# Minibinder design against a seed plant arsenate reductase

An arginine supplies the only positive charge in an otherwise acidic site on the target, arsenate reductase (glutathione/glutaredoxin) from seed plants. All structures and binding effects described here come from computation, with no measurement behind them.

Target sequence: MARSISYITGSQLLALKRRPNIAIVDVRDDERSYDGHIAGSLHYASDTFSDKISNLVQEVKGKDTLVFHCALSQVRGPTCARRLATYLTGVENEEIKNILVLERGFNGWEASGRPVCRCTGIPCKGDNAQ

Starting binder, 94 residues: RSEYEELREEFNGLRGVAEEDPFFELAFAFLADLKALYRKAGNPRQEEGVRALGRFVFRRMKEVARLSSREERNALKRETAEELARRADEIIDQ

Modelled complex:
């Protein structure tokens, strides 16, 4: 049975970030290099997402909740979230329980005045991640 | 090449949806597919052209967000779709 995709608000994501078992997955392509990002978020650009799904699953080992977003979360974010859901069925992963999409994407997060990180580190260490 | 022709037709469809709400995300998705196509084909010059086109679309998205008039926003989206089409074809013809 494939996991369903649910949407959350920026307020809900801000609360979830305090928990240790979540990962945020930014699927924007080049925008991440000119725009800011959500602290601690992982970058899995949509143009290579399908090729790197196994890498993503390994990187988020121990997490039960993944939150996807792109710029507006209207196309790339939901698409990559659905691809992960399908992939997990095929490899019988039981660890990841929740696949979520941040409504309004990064643009909505920033427009609402929420914290934005502009570090260049890979991975993003973010002030909150430490 | 026939893969390029498929992407070109998908892109022409963006002209038909330029005034619709998800236009910019559809444009970014198209450019991501086009970038992946040129990377797979080993065409780094054309891949860089697609990246430059992505910067253009990004600037237009920010510009549209500052407009308060729906008519002005839709006009700029339509203009963006037309320029995107022209520049994507130029990249393909290289």
């Amino acid at each position: 049975m494939a996991r369903s995709i649910s949407y959350i608000t920026g307020s809900q994501l801000l609360a979830l970030k305090r928990r240790p078992n979540i990962a945020i997955v930014d699927v924007r392509d080049d925008e991440r290099s000119y725009d800011g990002h959500i602290a601690g978020s992982l970058h899995y650009a949509s143009d290579t997402f399908s090729d790197k799904i196994s890498n993503l699953v390994q990187e988020v080992k121990g997490k039960d909740t993944l939150v996807f977003h792109c710029a507006l979360s209207q196309v790339r974010g939901p698409t990559c979230a659905r691809r992960l859901a399908t992939y997990l069925t095929g490899v019988e992963n039981e660890e990841i329980k929740n696949i979520l999409v941040l409504e309004r994407g990064f643009n909505g997060w920033e427009a609402s005045g929420r914290p934005v990180c502009r570090c260049t580190g890979i991975p993003c260490k973010g002030d909150n991640a430490q | 090449r026939s893969e390029y022709e498929e992407l070109r037709e998908e892109f022409n469809g963006l002209r038909g949806v330029a005034e619709e709400d998800p236009f910019f995300e559809l444009a970014f998705a198209f450019l991501a597919d086009l970038k992946a196509l040129y990377r797979k084909a080993g065409n780094p010059r054309q891949e860089e052209g697609v990246r430059a086109l992505g910067r253009f679309v990004f600037r237009r998205m920010k510009e549209v967000a500052r407009l308060s008039s729906r008519e002005e926003r839709n006009a700029l989206k339509r203009e963006t779709a037309e320029e995107l089409a022209r520049r994507a074809d130029e990249i393909i013809d290289q």

That arginine, target Arg76, follows a loop running from Cys70 to Val75. Nearby lie Tyr34 and the acidic Asp29, Asp30, Glu31, Asp35, Asp47 and Glu110. The binder meets this surface mainly with helices 2 and 3. Each variant is compared with the parent sequence, the best design so far, and its edits are kept only if it ranks better.

## 1. E63A

With E63A, predicted affinity rises, and the edit is kept. Binder position 63, in helix 3, makes no stable target contact as either glutamate or alanine. Elsewhere, binder Met61 gains a contact with target Ala71, while binder Pro22 loses one with Gln74. Removing a negative charge may help against an acidic site, and alanine favors helices, but both explanations are inferences.

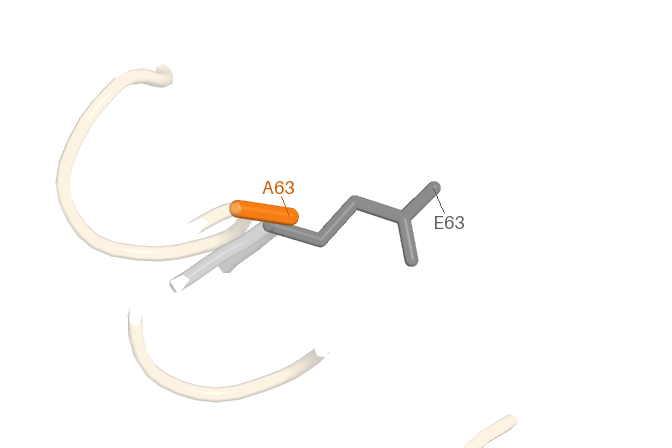
E63A, with the old side chain gray and the new one orange; target residues, blue in these close-ups, are too distant to appear here. Throughout, dashed lines are the polar contacts of just the one model drawn; the discussion ignores those that don't recur across predictions.

## 2. F28R

F28R ranks far worse. In the parent sequence, binder Phe28 of helix 2 rests against target Glu31 and Arg76, whereas the variant has no reliable modelled pose. Arginine could in principle pair with Glu31, but it probably suffers from losing the flat ring and bringing a positive charge beside Arg76.

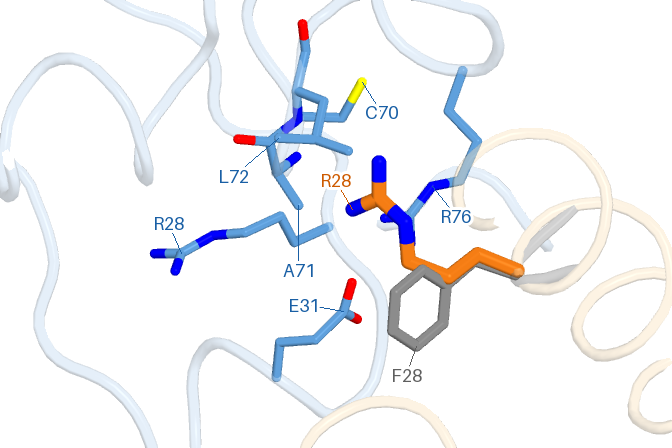
F28R overlaid on the parent's pose, with target Arg28, Glu31, Cys70, Ala71, Leu72 and Arg76.

## 3. E25L and F58W

Computed binding drops sharply with E25L and F58W, and no dependable pose emerges. Binder Glu25, in helix 2, normally nestles against target Cys70, Leu72, Gln74 and Val75. It hydrogen-bonds to the backbone of Ala71, Leu72 and Arg76 and forms a salt bridge with Arg76, polar interactions that a leucine side chain cannot make.

Binder Phe58, in helix 3, lies against target Glu31, Tyr34 and Asp35, where tryptophan may be too bulky. Losing the carboxylate is a plausible cause, but the effects of the two edits cannot be separated.

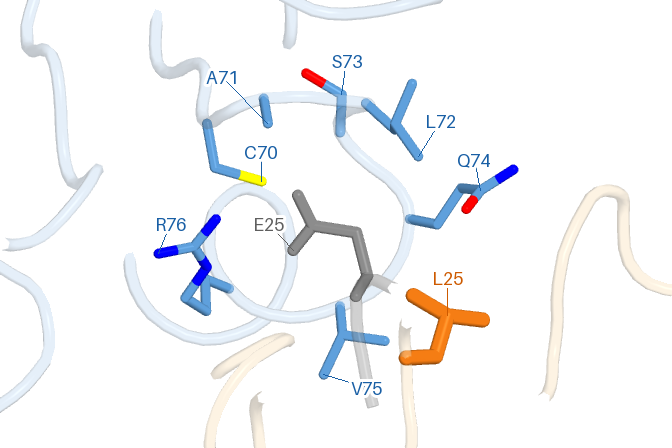
E25L overlaid on the parent's pose, with the target stretch from Cys70 to Arg76.

## 4. F28D

Predicted affinity falls steeply for F28D, and the binder can no longer be placed with confidence. Aspartate might complement target Arg76, but it also faces Glu31 and offers little of the ring's packing surface. Since both charges fare poorly here, shape seems to matter more than charge pairing.

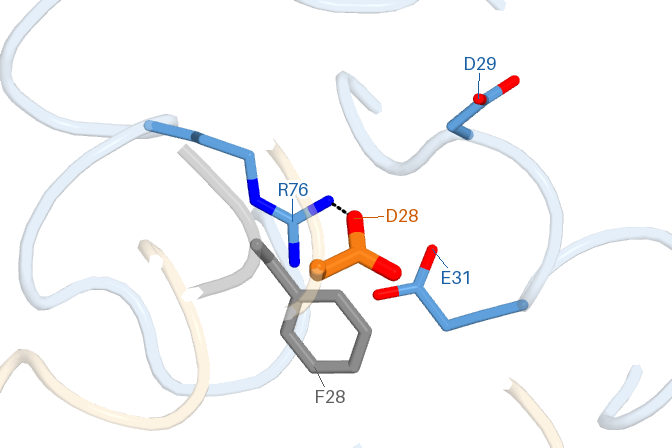
F28D with target Asp29, Glu31 and Arg76.

## 5. F28N

F28N also ranks far worse, again with an uncertain pose. Asparagine is neutral, so charge repulsion cannot explain every result at this position. The common factor appears to be loss of the phenyl ring's fit against target Glu31 and Arg76.

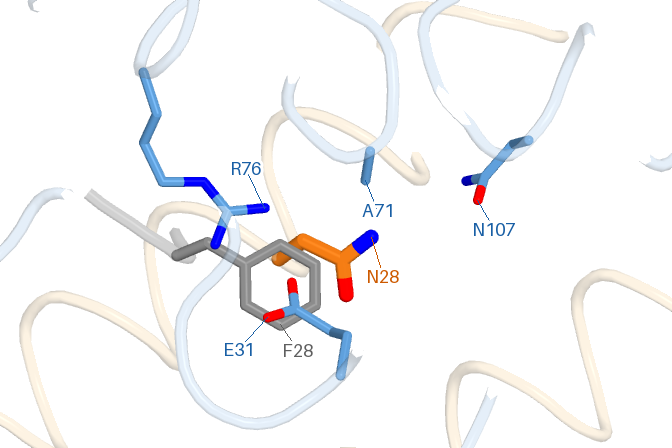
F28N with target Glu31, Ala71, Arg76 and Asn107.

## 6. E6R and R59I

Computed binding goes up with E6R and R59I, and both join the parent sequence. Neither binder position 6, in helix 1, nor position 59, in helix 3, holds a lasting target contact before or after. The pair makes the binder slightly more positive, which might suit this site, but the contacts explain nothing and neither edit can be credited alone.

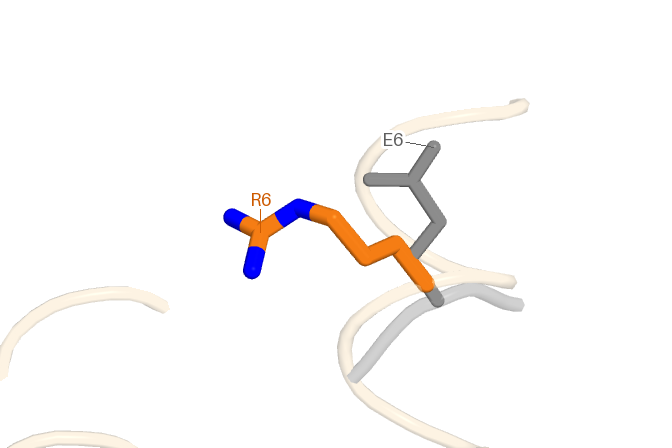
E6R, with no target residue near enough to draw.

## 7. R51Y

The R51Y variant ranks worse. Binder Arg51, in helix 3, forms a salt bridge with target Asp30; tyrosine instead leans on Asp30 and Tyr34. Binder Lys35 also stops packing against target Asp47, and Phe58 against Glu31. The aromatic contact apparently does not make up for the lost charge pair.

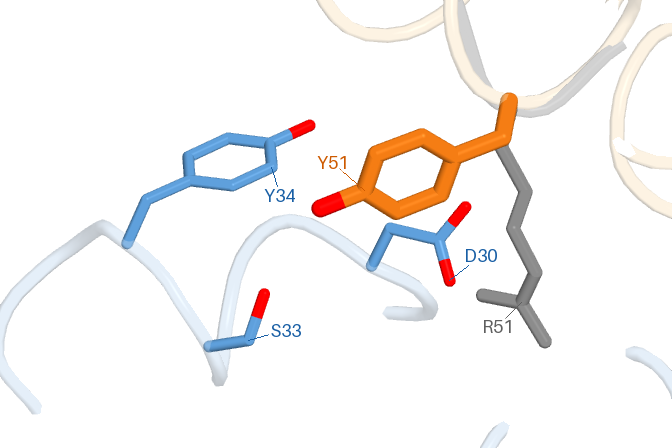
R51Y with target Asp30, Ser33 and Tyr34.

## 8. A29L

A29L lowers predicted affinity. Binder Ala29, in helix 2, only grazes target Val75 and Arg76. Leucine makes a fuller hydrophobic contact with Val75, but binder Lys35 loses its packing against Asp47. The larger side chain may nudge the helix away from its preferred position.

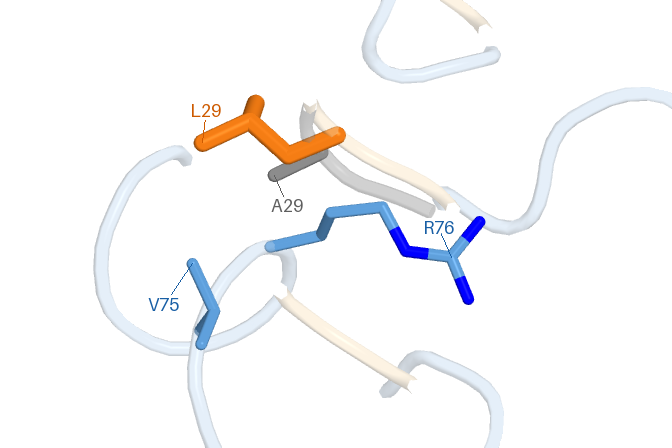
A29L with target Val75 and Arg76.

## 9. A32K and K35R

Together, A32K and K35R send computed binding far down, leaving no trustworthy pose. In helix 2 of the parent sequence, Ala32 sits against target Asp47, and Lys35 forms salt bridges with Asp30 and Asp47. Added positive charge looks suitable here, but lysine may not fit the alanine's space, or arginine may disturb the salt bridges. Either edit could be responsible.

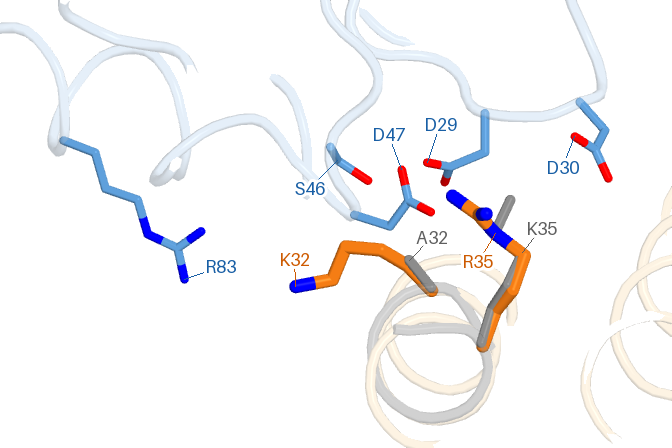
A32K and K35R overlaid on the parent's pose, with target Asp29, Asp30, Ser46, Asp47 and Arg83.

## 10. R39M

R39M ranks far worse and yields no convincing pose. Binder Arg39, further along helix 2, forms a salt bridge with target Asp47. Methionine is also long and flexible but is uncharged, which suggests that the charge pair helps hold this end of the helix in place.

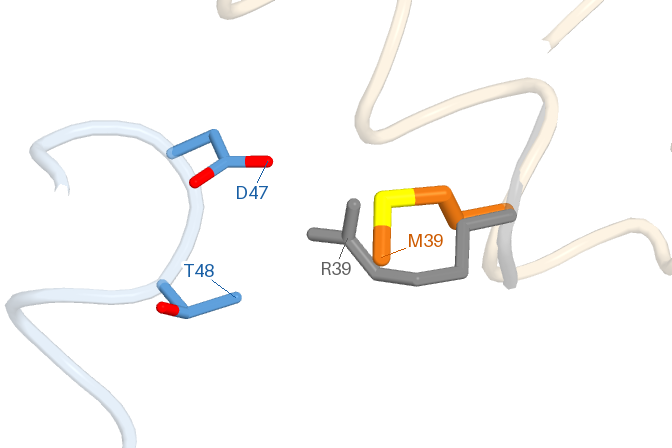
R39M overlaid on the parent's pose, with target Asp47 and Thr48.

## 11. A29R and R39H

Predicted affinity falls a long way with A29R and R39H, and the pose becomes unreliable. Binder position 29 now carries a large positive side chain where alanine skimmed target Val75 and Arg76. At position 39, the shorter, mostly neutral histidine is unlikely to preserve the salt bridge to Asp47. Both concerns fit earlier variants, though their shares are unknown.

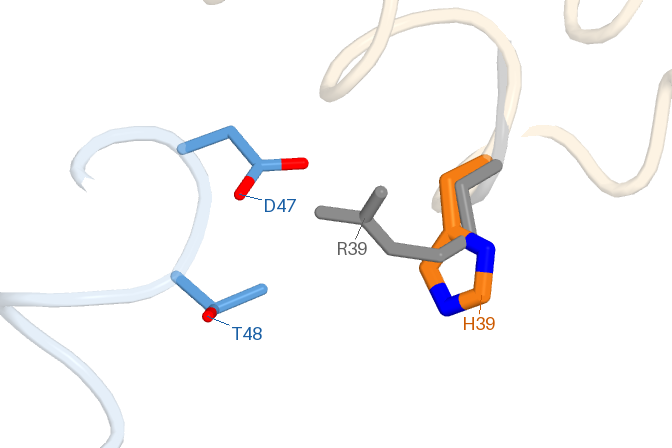
R39H overlaid on the parent's pose, with target Asp47 and Thr48.

## 12. D21R and F58M

The combination of D21R and F58M ranks far worse. Binder Asp21, in a loop, brushes target Gln74, while arginine there makes no persistent contact. Met58 keeps the phenylalanine's contacts with target Glu31 and Tyr34 but loses Asp35. Binder Lys62 also loses its salt bridge to Glu110, although Met61 gains a contact with Leu72. A looser hold by helix 3 is possible, but D21R may contribute too.

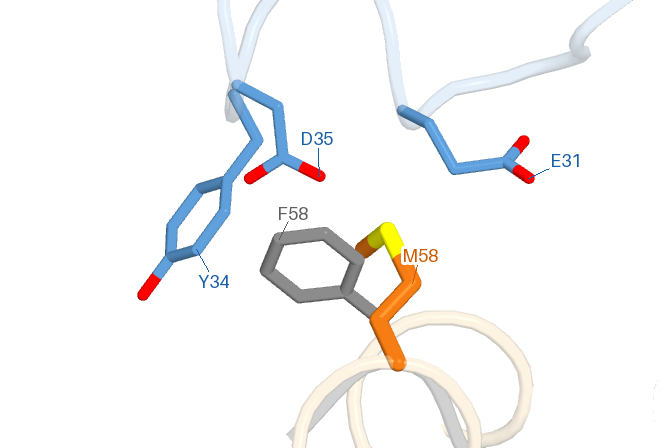
F58M with target Glu31, Tyr34 and Asp35.

## 13. F28W

For F28W, computed binding goes down sharply. Tryptophan retains the contacts with target Glu31 and Arg76 and also reaches Ala71. Binder Glu25 gains a hydrogen bond to the Val75 backbone and Ala29 settles against Val75, while Phe58 loses Glu31. The added contacts do not account for the result; the position seems to need phenylalanine's size and shape, beyond just an aromatic ring.

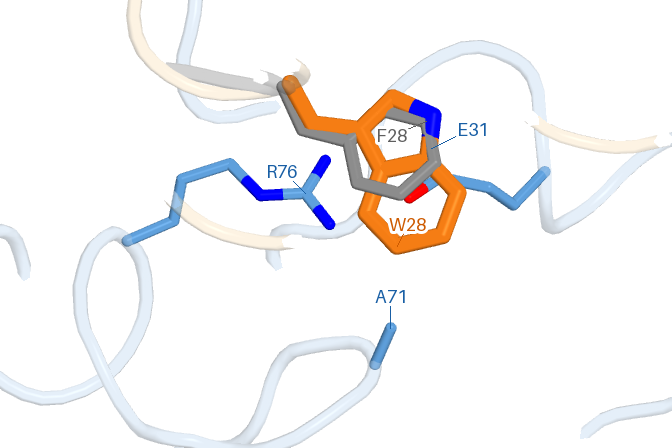
F28W with target Glu31, Ala71 and Arg76.

## 14. A32E

A32E ranks worse. Where alanine simply rests on target Asp47, glutamate also touches Asp29, hydrogen-bonds to Ser46 and forms a salt bridge with Arg76. However, its charge lies close to the acidic Glu31 and Asp47. Binder Lys35 gives up Asp47 and pairs with Asp29, and Phe58 loses Glu31. Crowding and repulsion probably outweigh the new bonds.

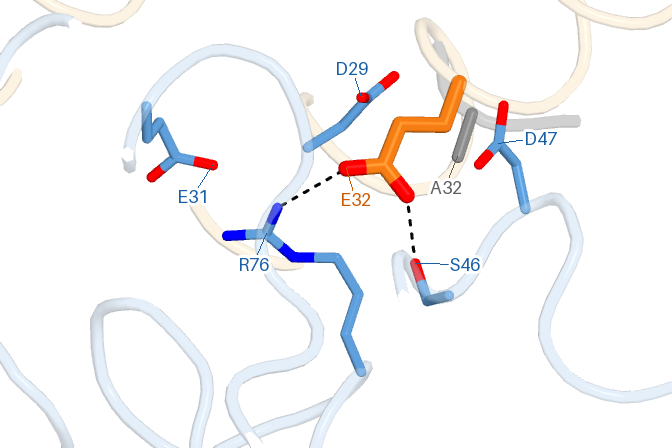
A32E with target Asp29, Glu31, Ser46, Asp47 and Arg76.

## 15. F30R

Predicted affinity rises with F30R, which enters the parent sequence. Binder position 30 is in helix 2, but neither side chain engages the target steadily. Long-range attraction to the acidic site or an effect on the binder's own fold could be involved; the contacts offer no explanation.

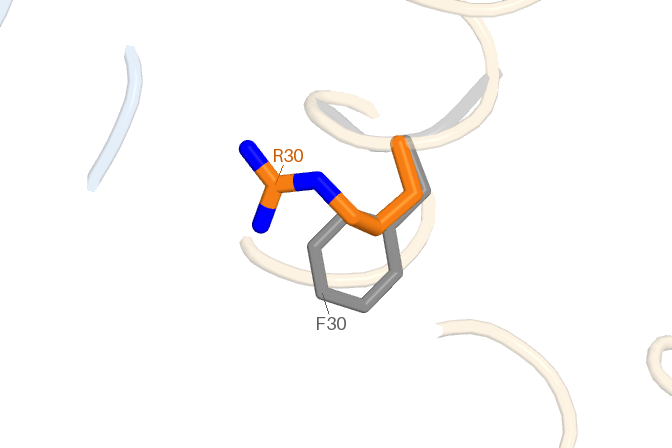
F30R, with no target residue within drawing range.

## 16. P22F and F58H

P22F with F58H leaves computed binding about the same, so neither is kept. Binder loop position 22 makes only glancing contact with target Gln74 and Val75 as either residue. His58 preserves the packing on Glu31, Tyr34 and Asp35 and adds a hydrogen bond to Asp35. Binder Met61 gains Leu72, while Lys35 loses its salt bridge to Asp30. A flat ring of similar size appears tolerable at position 58, although the edits could offset each other.

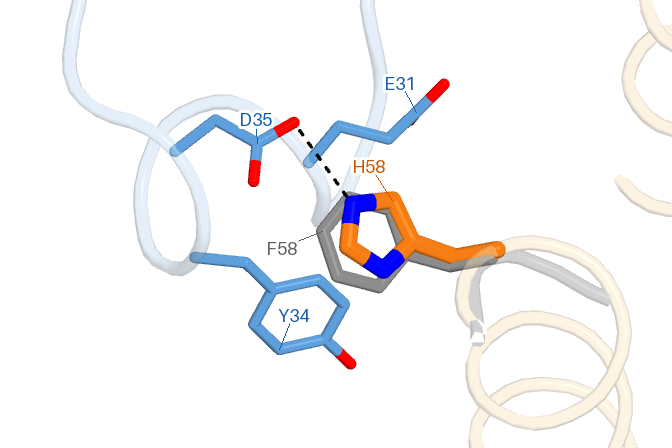
F58H with target Glu31, Tyr34 and Asp35.

## 17. A29T and A32M

A29T and A32M bring a large fall in predicted affinity. Binder Thr29, like alanine, scarcely reaches target Val75 and Arg76. Met32 spreads beyond Asp47 to Asp29, Ala45, Ser46 and Arg76, and binder Lys35 again trades Asp47 for Asp29. The same switch occurs with A32E, suggesting that bulk at position 32 displaces the lysine, though A29T may share the blame.

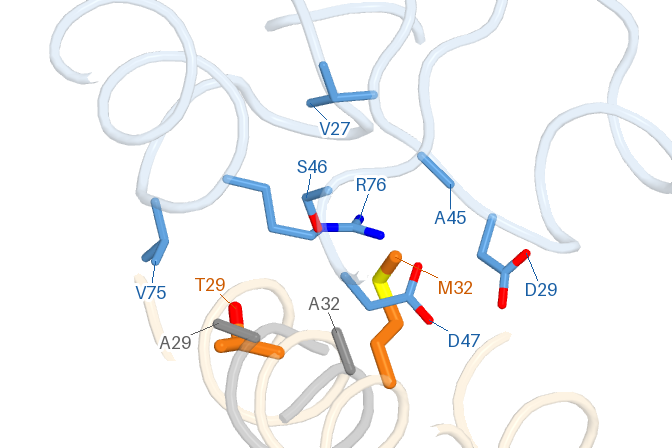
A29T and A32M with target Val27, Asp29, Ala45, Ser46, Asp47, Val75 and Arg76.

## What the target wants from a binder

The best design carries E6R, F30R, R59I and E63A. It ranks far better than the start and has a confidently predicted interface.

Final sequence: RSEYERLREEFNGLRGVAEEDPFFELAFARLADLKALYRKAGNPRQEEGVRALGRFVFIRMKAVARLSSREERNALKRETAEELARRADEIIDQ

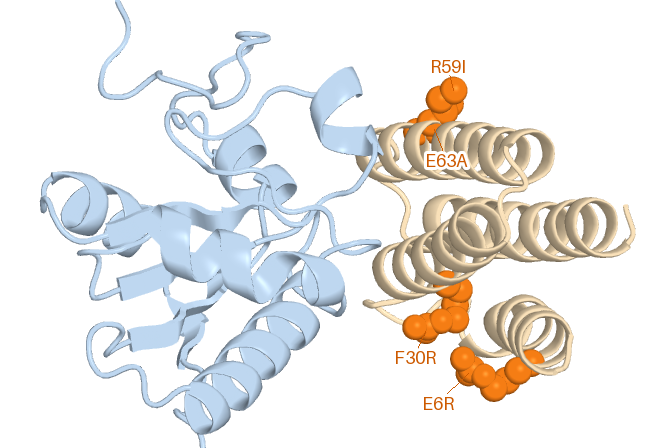
The final complex, with the target pale blue, the binder pale orange and side chains that differ from the start as orange spheres.

The predictions favor keeping the original interface. Binder Glu25 places a carboxylate against the target's Cys70 loop and Arg76, with Leu26 on Val75 and Met61 on Ala71. Position 28 favors phenylalanine over every replacement tried. Position 58 appears to suit a modest flat ring, phenylalanine or perhaps histidine, against target Tyr34, which binder Arg55 also touches.

Positive binder side chains meet the target's acids: Lys35 pairs with Asp30 and Asp47, Arg39 with Asp47, Arg51 with Asp30, and Lys62 with Asp35 and Glu110. The predictions argue against removing the charge at 39 or 51, or enlarging the alanines at 29 and 32, even when that adds contacts. All predicted gains come from positions without steady target contact, in variants that make the binder more positive overall, though charge is only a possible cause.